# Designing a minibinder for a TIGR00295 family protein

Target, a TIGR00295 family protein from the TACK group: MKEYIRILREEGCDDSLIEHSIAVLGLSVYIASRAILNGHDIDLDLIVAGALLHDIGRSKTHSVKHGYVGAQIIRERGLGEKIALIAERHVGAGLSANEAKMLGLPVKDYIPQTLEEKIVCYADKLVFRKRIVTIKDVIEYFKRELGENHPAVNRFIELDIEIRKLIGGKAII

Starting binder: MLSLDSESFRELLKWIVKQFEEYFRRGADDDDDDPDFARKHGKKSVDISLEFLERIFDGYEEFLRRRR

Predicted structure:
Amino acid sequence: MKEYIRILREEGCDDSLIEHSIAVLGLSVYIASRAILNGHDIDLDLIVAGALLHDIGRSKTHSVKHGYVGAQIIRERGLGEKIALIAERHVGAGLSANEAKMLGLPVKDYIPQTLEEKIVCYADKLVFRKRIVTIKDVIEYFKRELGENHPAVNRFIELDIEIRKLIGGKAII
Amino acid sequence: MLSLDSESFRELLKWIVKQFEEYFRRGADDDDDDPDFARKHGKKSVDISLEFLERIFDGYEEFLRRRR
Repeated sequence: MKEYIRILREEGCDDSLIEHSIAVLGLSVYIASRAILNGHDIDLDLIVAGALLHDIGRSKTHSVKHGYVGAQIIRERGLGEKIALIAERHVGAGLSANEAKMLGLPVKDYIPQTLEEKIVCYADKLVFRKRIVTIKDVIEYFKRELGENHPAVNRFIELDIEIRKLIGGKAII
Repeated sequence: MLSLDSESFRELLKWIVKQFEEYFRRGADDDDDDPDFARKHGKKSVDISLEFLERIFDGYEEFLRRRR
């Protein structure tokens, strides 16, 4: 934990970003713990690293590109591809290749694939700064920011269904 | 990377889950002690505090130490 926080500070991340990443770590560990207890194979060390570093790209950009940029920083530091992919695939409820094209990113899918990637992405949406919000709050936020029928709305709903199956219930009451 | 037997690891995870569930319950409830910091101070939210997370990770490190 302390090593990853040091890395965030070395890249110029401010206290607000670090507080957010710590809150996402807390919720990610909670969800991962419930999933492991429910019989799923999850790498907690990867969850810790991925949750703490997921927003490291905000040291360079405030745009939707921060996931892509963060993955590059993680790779350049030699921290491993699994951690890099958590950061790369966490923006929105993931980004499709078409959405990436529209946003000026390299054209490919940026959708969470592994359980660790899905857990961190999901936890990140449920944490506004350091505060836990509801599923309804997240859906309303996506609809307001992206449009009522934007694919990310349904993609988040599907992610929520998948996480709830993983843990045998709701992440937040 | 921990070298834990599977029963000890599950006990740690159960403890972690219990800490979070109790924390969320206090944040959602309007009880006499009012552990809902946001409601008590005029806010309508449940925050994941650094103090709470430090307690969780201190408990995790103590568990690791005793496992030796």

The target site combines a helical surface, including I22, L25, G26, Y30, L37 and L44, with the K130–I132 loop. The binder presents its first and third helices and a loop, and all replacements are in the binder.

Every structure and outcome here is computed, not measured. Each variant is built from and compared with the incumbent, the best design so far.

## Variant 1

What do M1R, F20S and I48L do?

Prediction: They are harmless, and the incumbent stays. R1 gains a salt bridge to target D43 but sits near like-charged K82. S20 loses target G26, while L48 loses L27 but keeps its backbone hydrogen bond to K130.

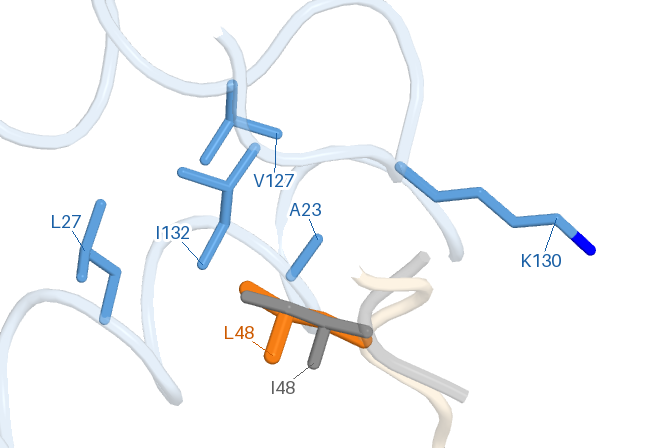
I48L near target A23, L27 and I132, with the old side chain gray, the new orange and the target blue. Each close-up shows one of several predicted models, with close polar atoms joined by dashes; the description keeps to bonds found in a majority of the models.

## Variant 2

How do L13Q, I16Q and F24D fare?

Prediction: They are very harmful, leaving no reliable pose. L13 had packed against target S33, I36 and L37, and F24 against Y30 and I132. Polar replacements probably suit these largely hydrophobic patches poorly.

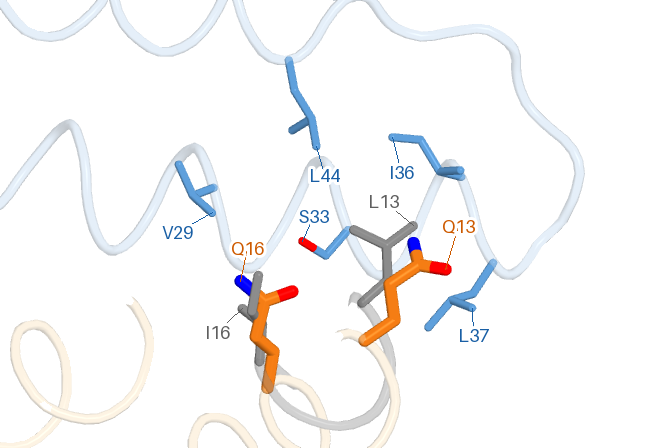
L13Q and I16Q overlaid on the earlier pose, near target V29, S33 and L37.

## Variant 3

What follows from F20Y and L53I?

Prediction: The pair is harmless, without displacing the incumbent. Y20 adds a hydrogen bond to the backbone of target G26, and I53 preserves packing on I22 and G26.

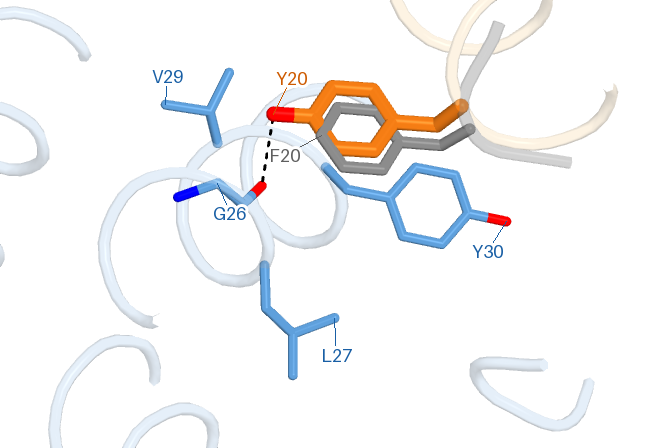
F20Y beside target G26 and Y30.

## Variant 4

What about L50Y and F57K in helix 3?

Prediction: The outcome is neutral. Y50 reaches target M1 as well as I22, while K57 gives up phenylalanine's packing on M1 and L25. Gain and loss may cancel.

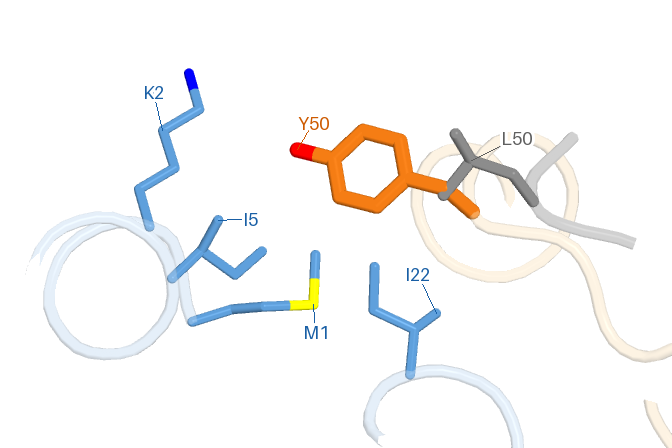
L50Y beside target M1 and I22.

## Variant 5

How does helix 1 respond to F9Y, L13F and E21L?

Prediction: They are harmless, though the pose changes and the incumbent stays. Y9 keeps target L44 and hydrogen-bonds to D45, F13 moves to V29, and L21 loses Y30.

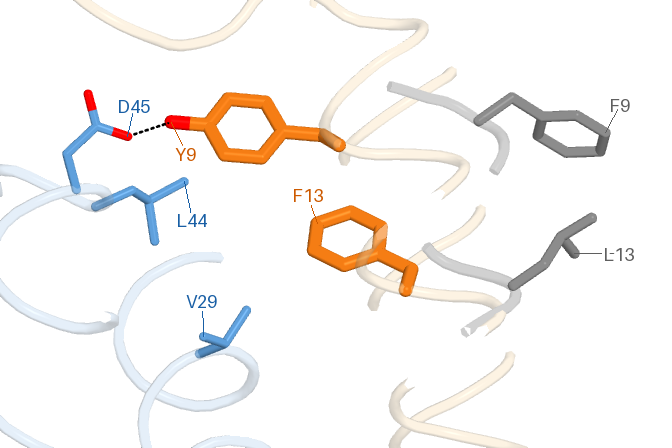
L13F and F9Y near target V29, L44 and D45, with the old binder overlaid on the new pose.

## Variant 6

What happens with F9E and L13K?

Prediction: Together they are harmful, and no dependable pose emerges. Charges replace side chains that covered target L44, I36 and L37, where burying a charge is probably costly.

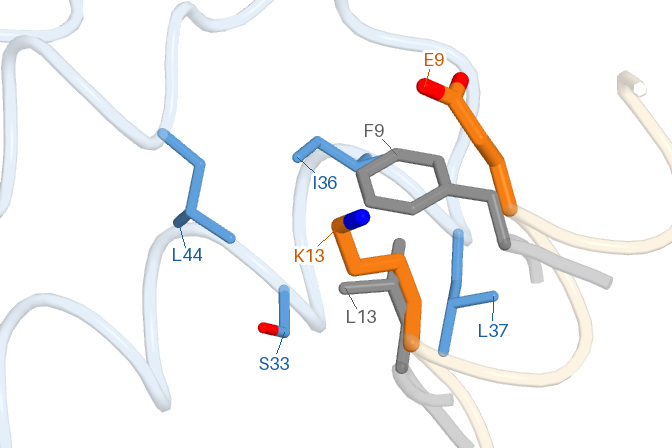
L13K and F9E near target I36, L37 and L44.

## Variant 7

What is the effect of R10M and F24L?

Prediction: Little changes overall. M10 trades a hydrogen bond to the backbone of target L37 for added packing on I36. L24 leaves target Y30 and I132 for I173.

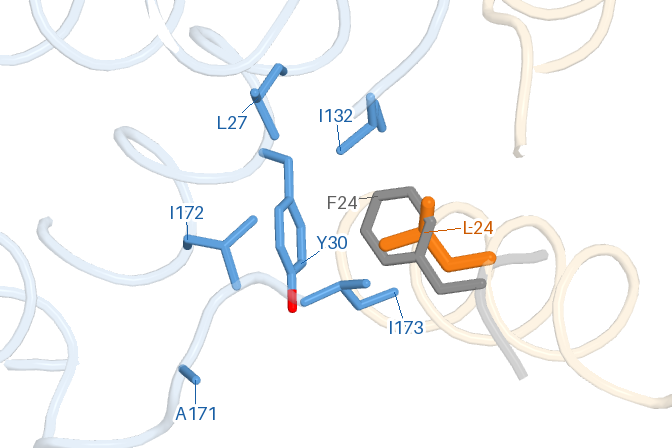
F24L among target Y30, I132 and I173.

## Variant 8

How do R10N, F24V and L50F compare?

Prediction: These are harmless but not adopted. N10 still touches target L37, F50 keeps I22, and V24 shifts to I173. Binder F20 now reaches target L27 and I132, perhaps compensating.

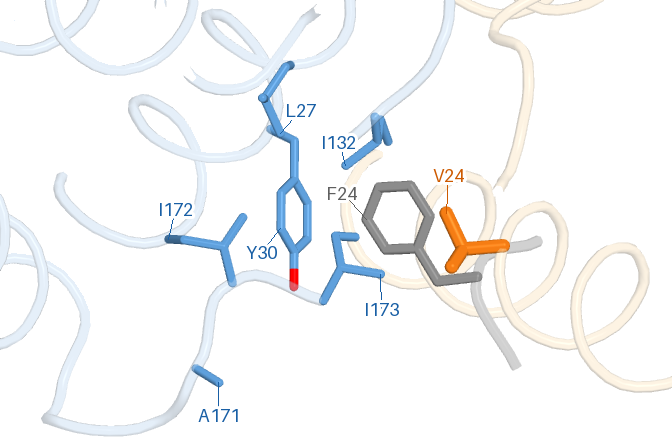
F24V near target Y30, I132 and I173.

## Variant 9

What comes of F20S, V46I and F57M?

Prediction: The combination is helpful and becomes the incumbent. In the loop, I46 keeps the backbone hydrogen bond to target I132 and adds packing against it. Flexible M57 touches target M1 and V48 instead of M1 and L25, while S20 retains only Y30. Binder I16 and Y60 gain target V29 and L44, respectively. Better hydrophobic fit is plausible, but no replacement is isolated.

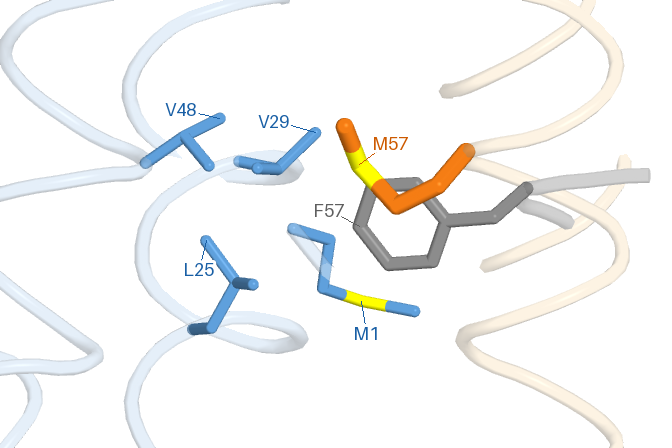
F57M among target M1, L25 and V48.

## Variant 10

What do F37I and L53V bring?

Prediction: They are very helpful, giving a new incumbent. Binder position 37, in helix 2, has no steady target contact before or after. The shorter V53 keeps target I22 and L25 and exchanges M1 for G26, while binder M57 gains L25. Helix 3 may seat better against the glycine, although F37I could contribute indirectly.

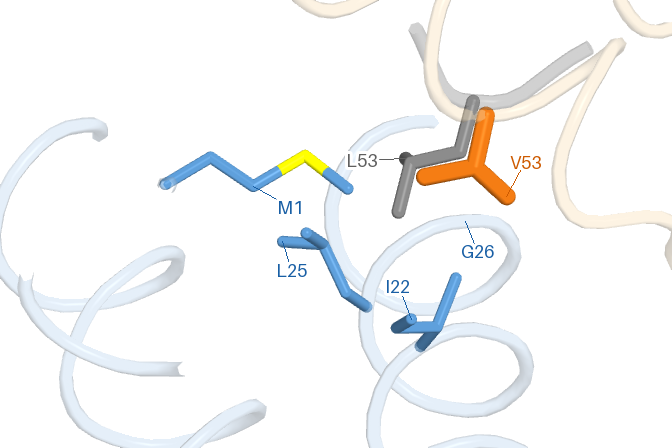
L53V facing target I22, L25 and G26.

## Variant 11

What results from K14R, L50P and E54V?

Prediction: The set is harmless, with no advance. R14 keeps target L37, P50 only grazes E19 and I22, and V54 settles against M1. Close packing at position 50 seems dispensable here.

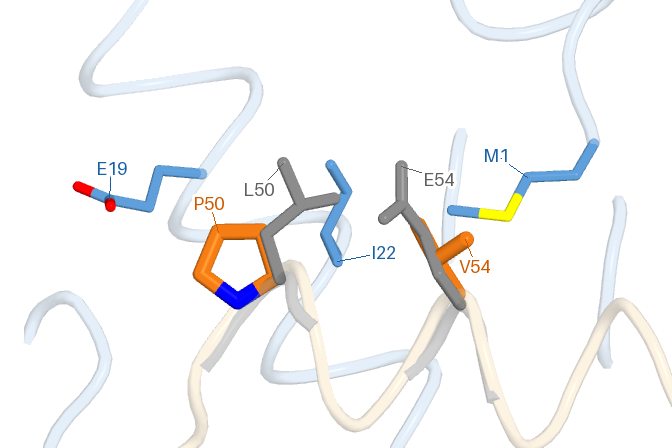
L50P and E54V near target M1, E19 and I22.

## Variant 12

How do R10F, S20Y and V53Y perform?

Prediction: They are strongly harmful, and the pose shifts. F10 scarcely reaches target L37, Y20 meets G26, L27 and I132, and Y53 hydrogen-bonds to the backbone of M1 and K2. Binder F9 loses target L44, and I48 loses its bond to K130. Since variant 3 tolerates Y20, bulk at 53 is a plausible cause.

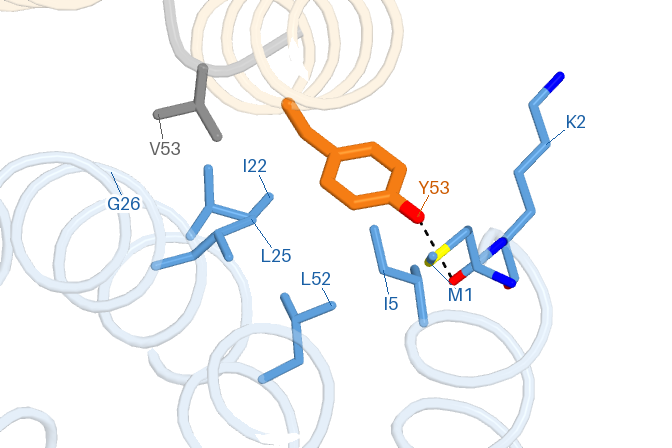
V53Y among target M1, K2, I22 and L25.

## Variant 13

What do D47S, L50M and E54K change?

Prediction: They prove harmless and are not kept. S47 still touches target R131 but loses the salt bridge, which therefore seems optional. M50 packs on target E19 and I22, and K54 makes no lasting contact.

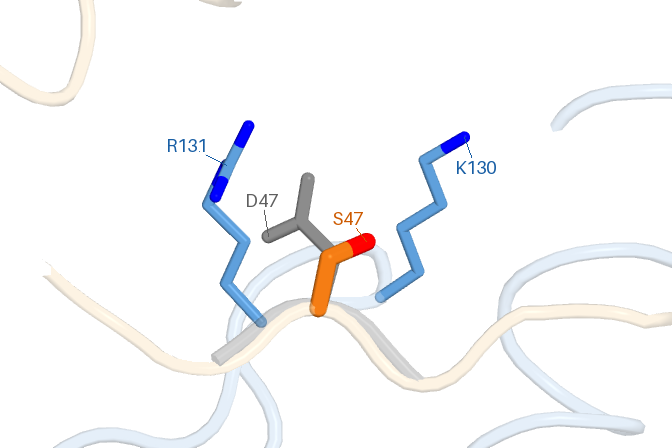
D47S beside target K130 and R131.

## Variant 14

Where do F9V, E21R and I46H lead?

Prediction: The result is very harmful, with a different pose. V9 loses target I36 and L44, R21 loses the hydrogen bond to Y30, and H46 leaves I132 for R131. The loop's backbone bond to I132 goes too, so several anchors disappear together.

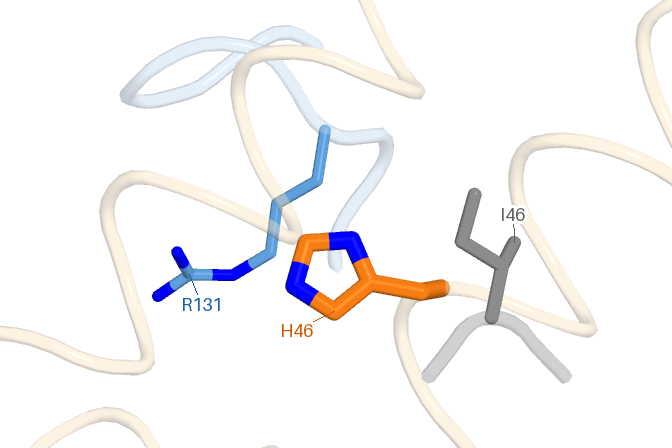
I46H near target R131, with the old binder overlaid on the new pose.

## Variant 15

What is expected of R10V, L13R and D47E?

Prediction: They do great harm, and no credible pose remains. Positions 10 and 47 have tolerated other replacements, so suspicion falls on arginine at 13, where leucine covered target I36 and L37.

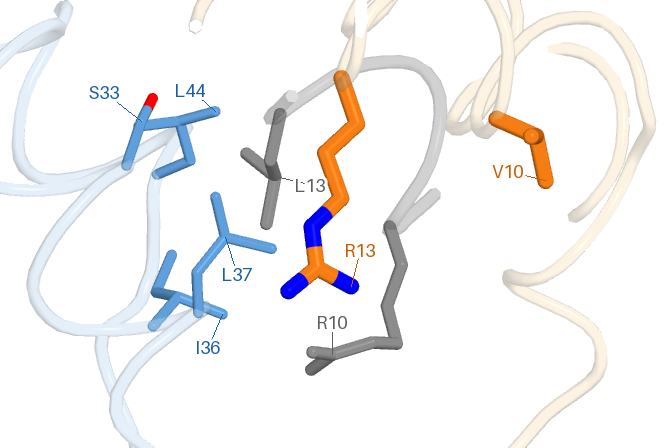
L13R and R10V overlaid on the earlier pose, near target I36 and L37.

## Variant 16

What about R10Q, I46V and I48F?

Prediction: This variant is harmful. Q10 only brushes target L37, and V46 loses packing on I132. F48 adds target G26 and L27, and both loop backbone bonds survive. The loss is consistent with a preference for isoleucine at 46, though F48 could also crowd the site.

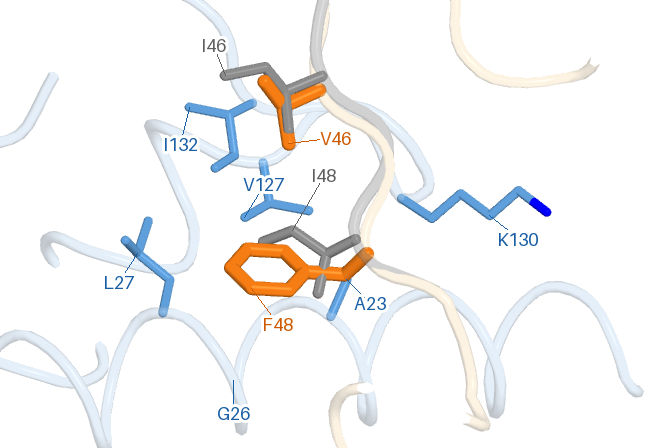
I48F and I46V near target A23, L27 and I132.

## Variant 17

How do L13F and V53I turn out?

Prediction: The pair is very harmful. Both keep their target partners, but binder F9 loses target I36 and L44, perhaps displaced by F13. Variants 5 and 3 tolerate F13 and I53, respectively, so any size limit appears to depend on the surrounding design.

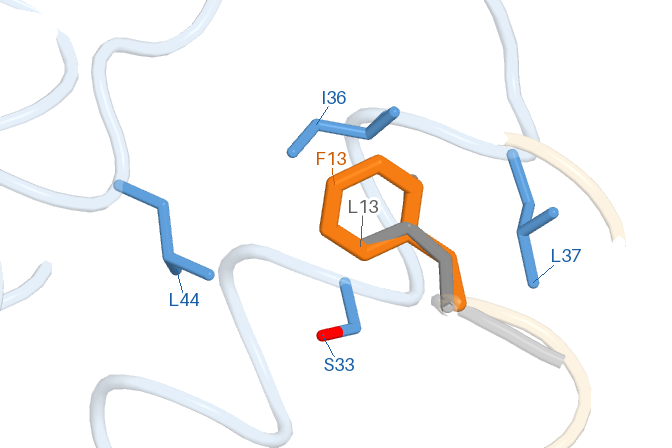
L13F near target S33, I36, L37 and L44.

## What the target wants

Variant 10 is the best overall, carrying F20S, F37I, V46I, L53V and F57M, and is predicted to be far better than the start.

Final binder: MLSLDSESFRELLKWIVKQSEEYFRRGADDDDDDPDIARKHGKKSIDISLEFVERIMDGYEEFLRRRR

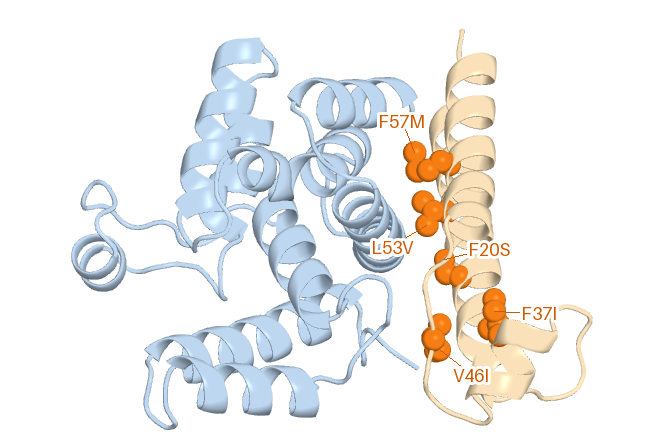
The final complex, with the target pale blue, the binder pale orange and changed side chains as orange spheres.

On helix 1, the predictions favor an aromatic residue at 9 and leucine at 13, covering target I36, L37 and L44. In the loop, they favor isoleucines at 46 and 48, packing on target I132 and making backbone hydrogen bonds to I132 and K130. On helix 3, they favor compact valine at 53 against target I22, L25 and G26, with methionine at 57 alongside. Binder positions 10, 20, 47 and 50 appear more forgiving.

The predictions argue against polar or charged residues at 13, small or charged ones at 9, and enlarging 13 and 53 in the final design. These preferences are inferences, since every variant combines replacements.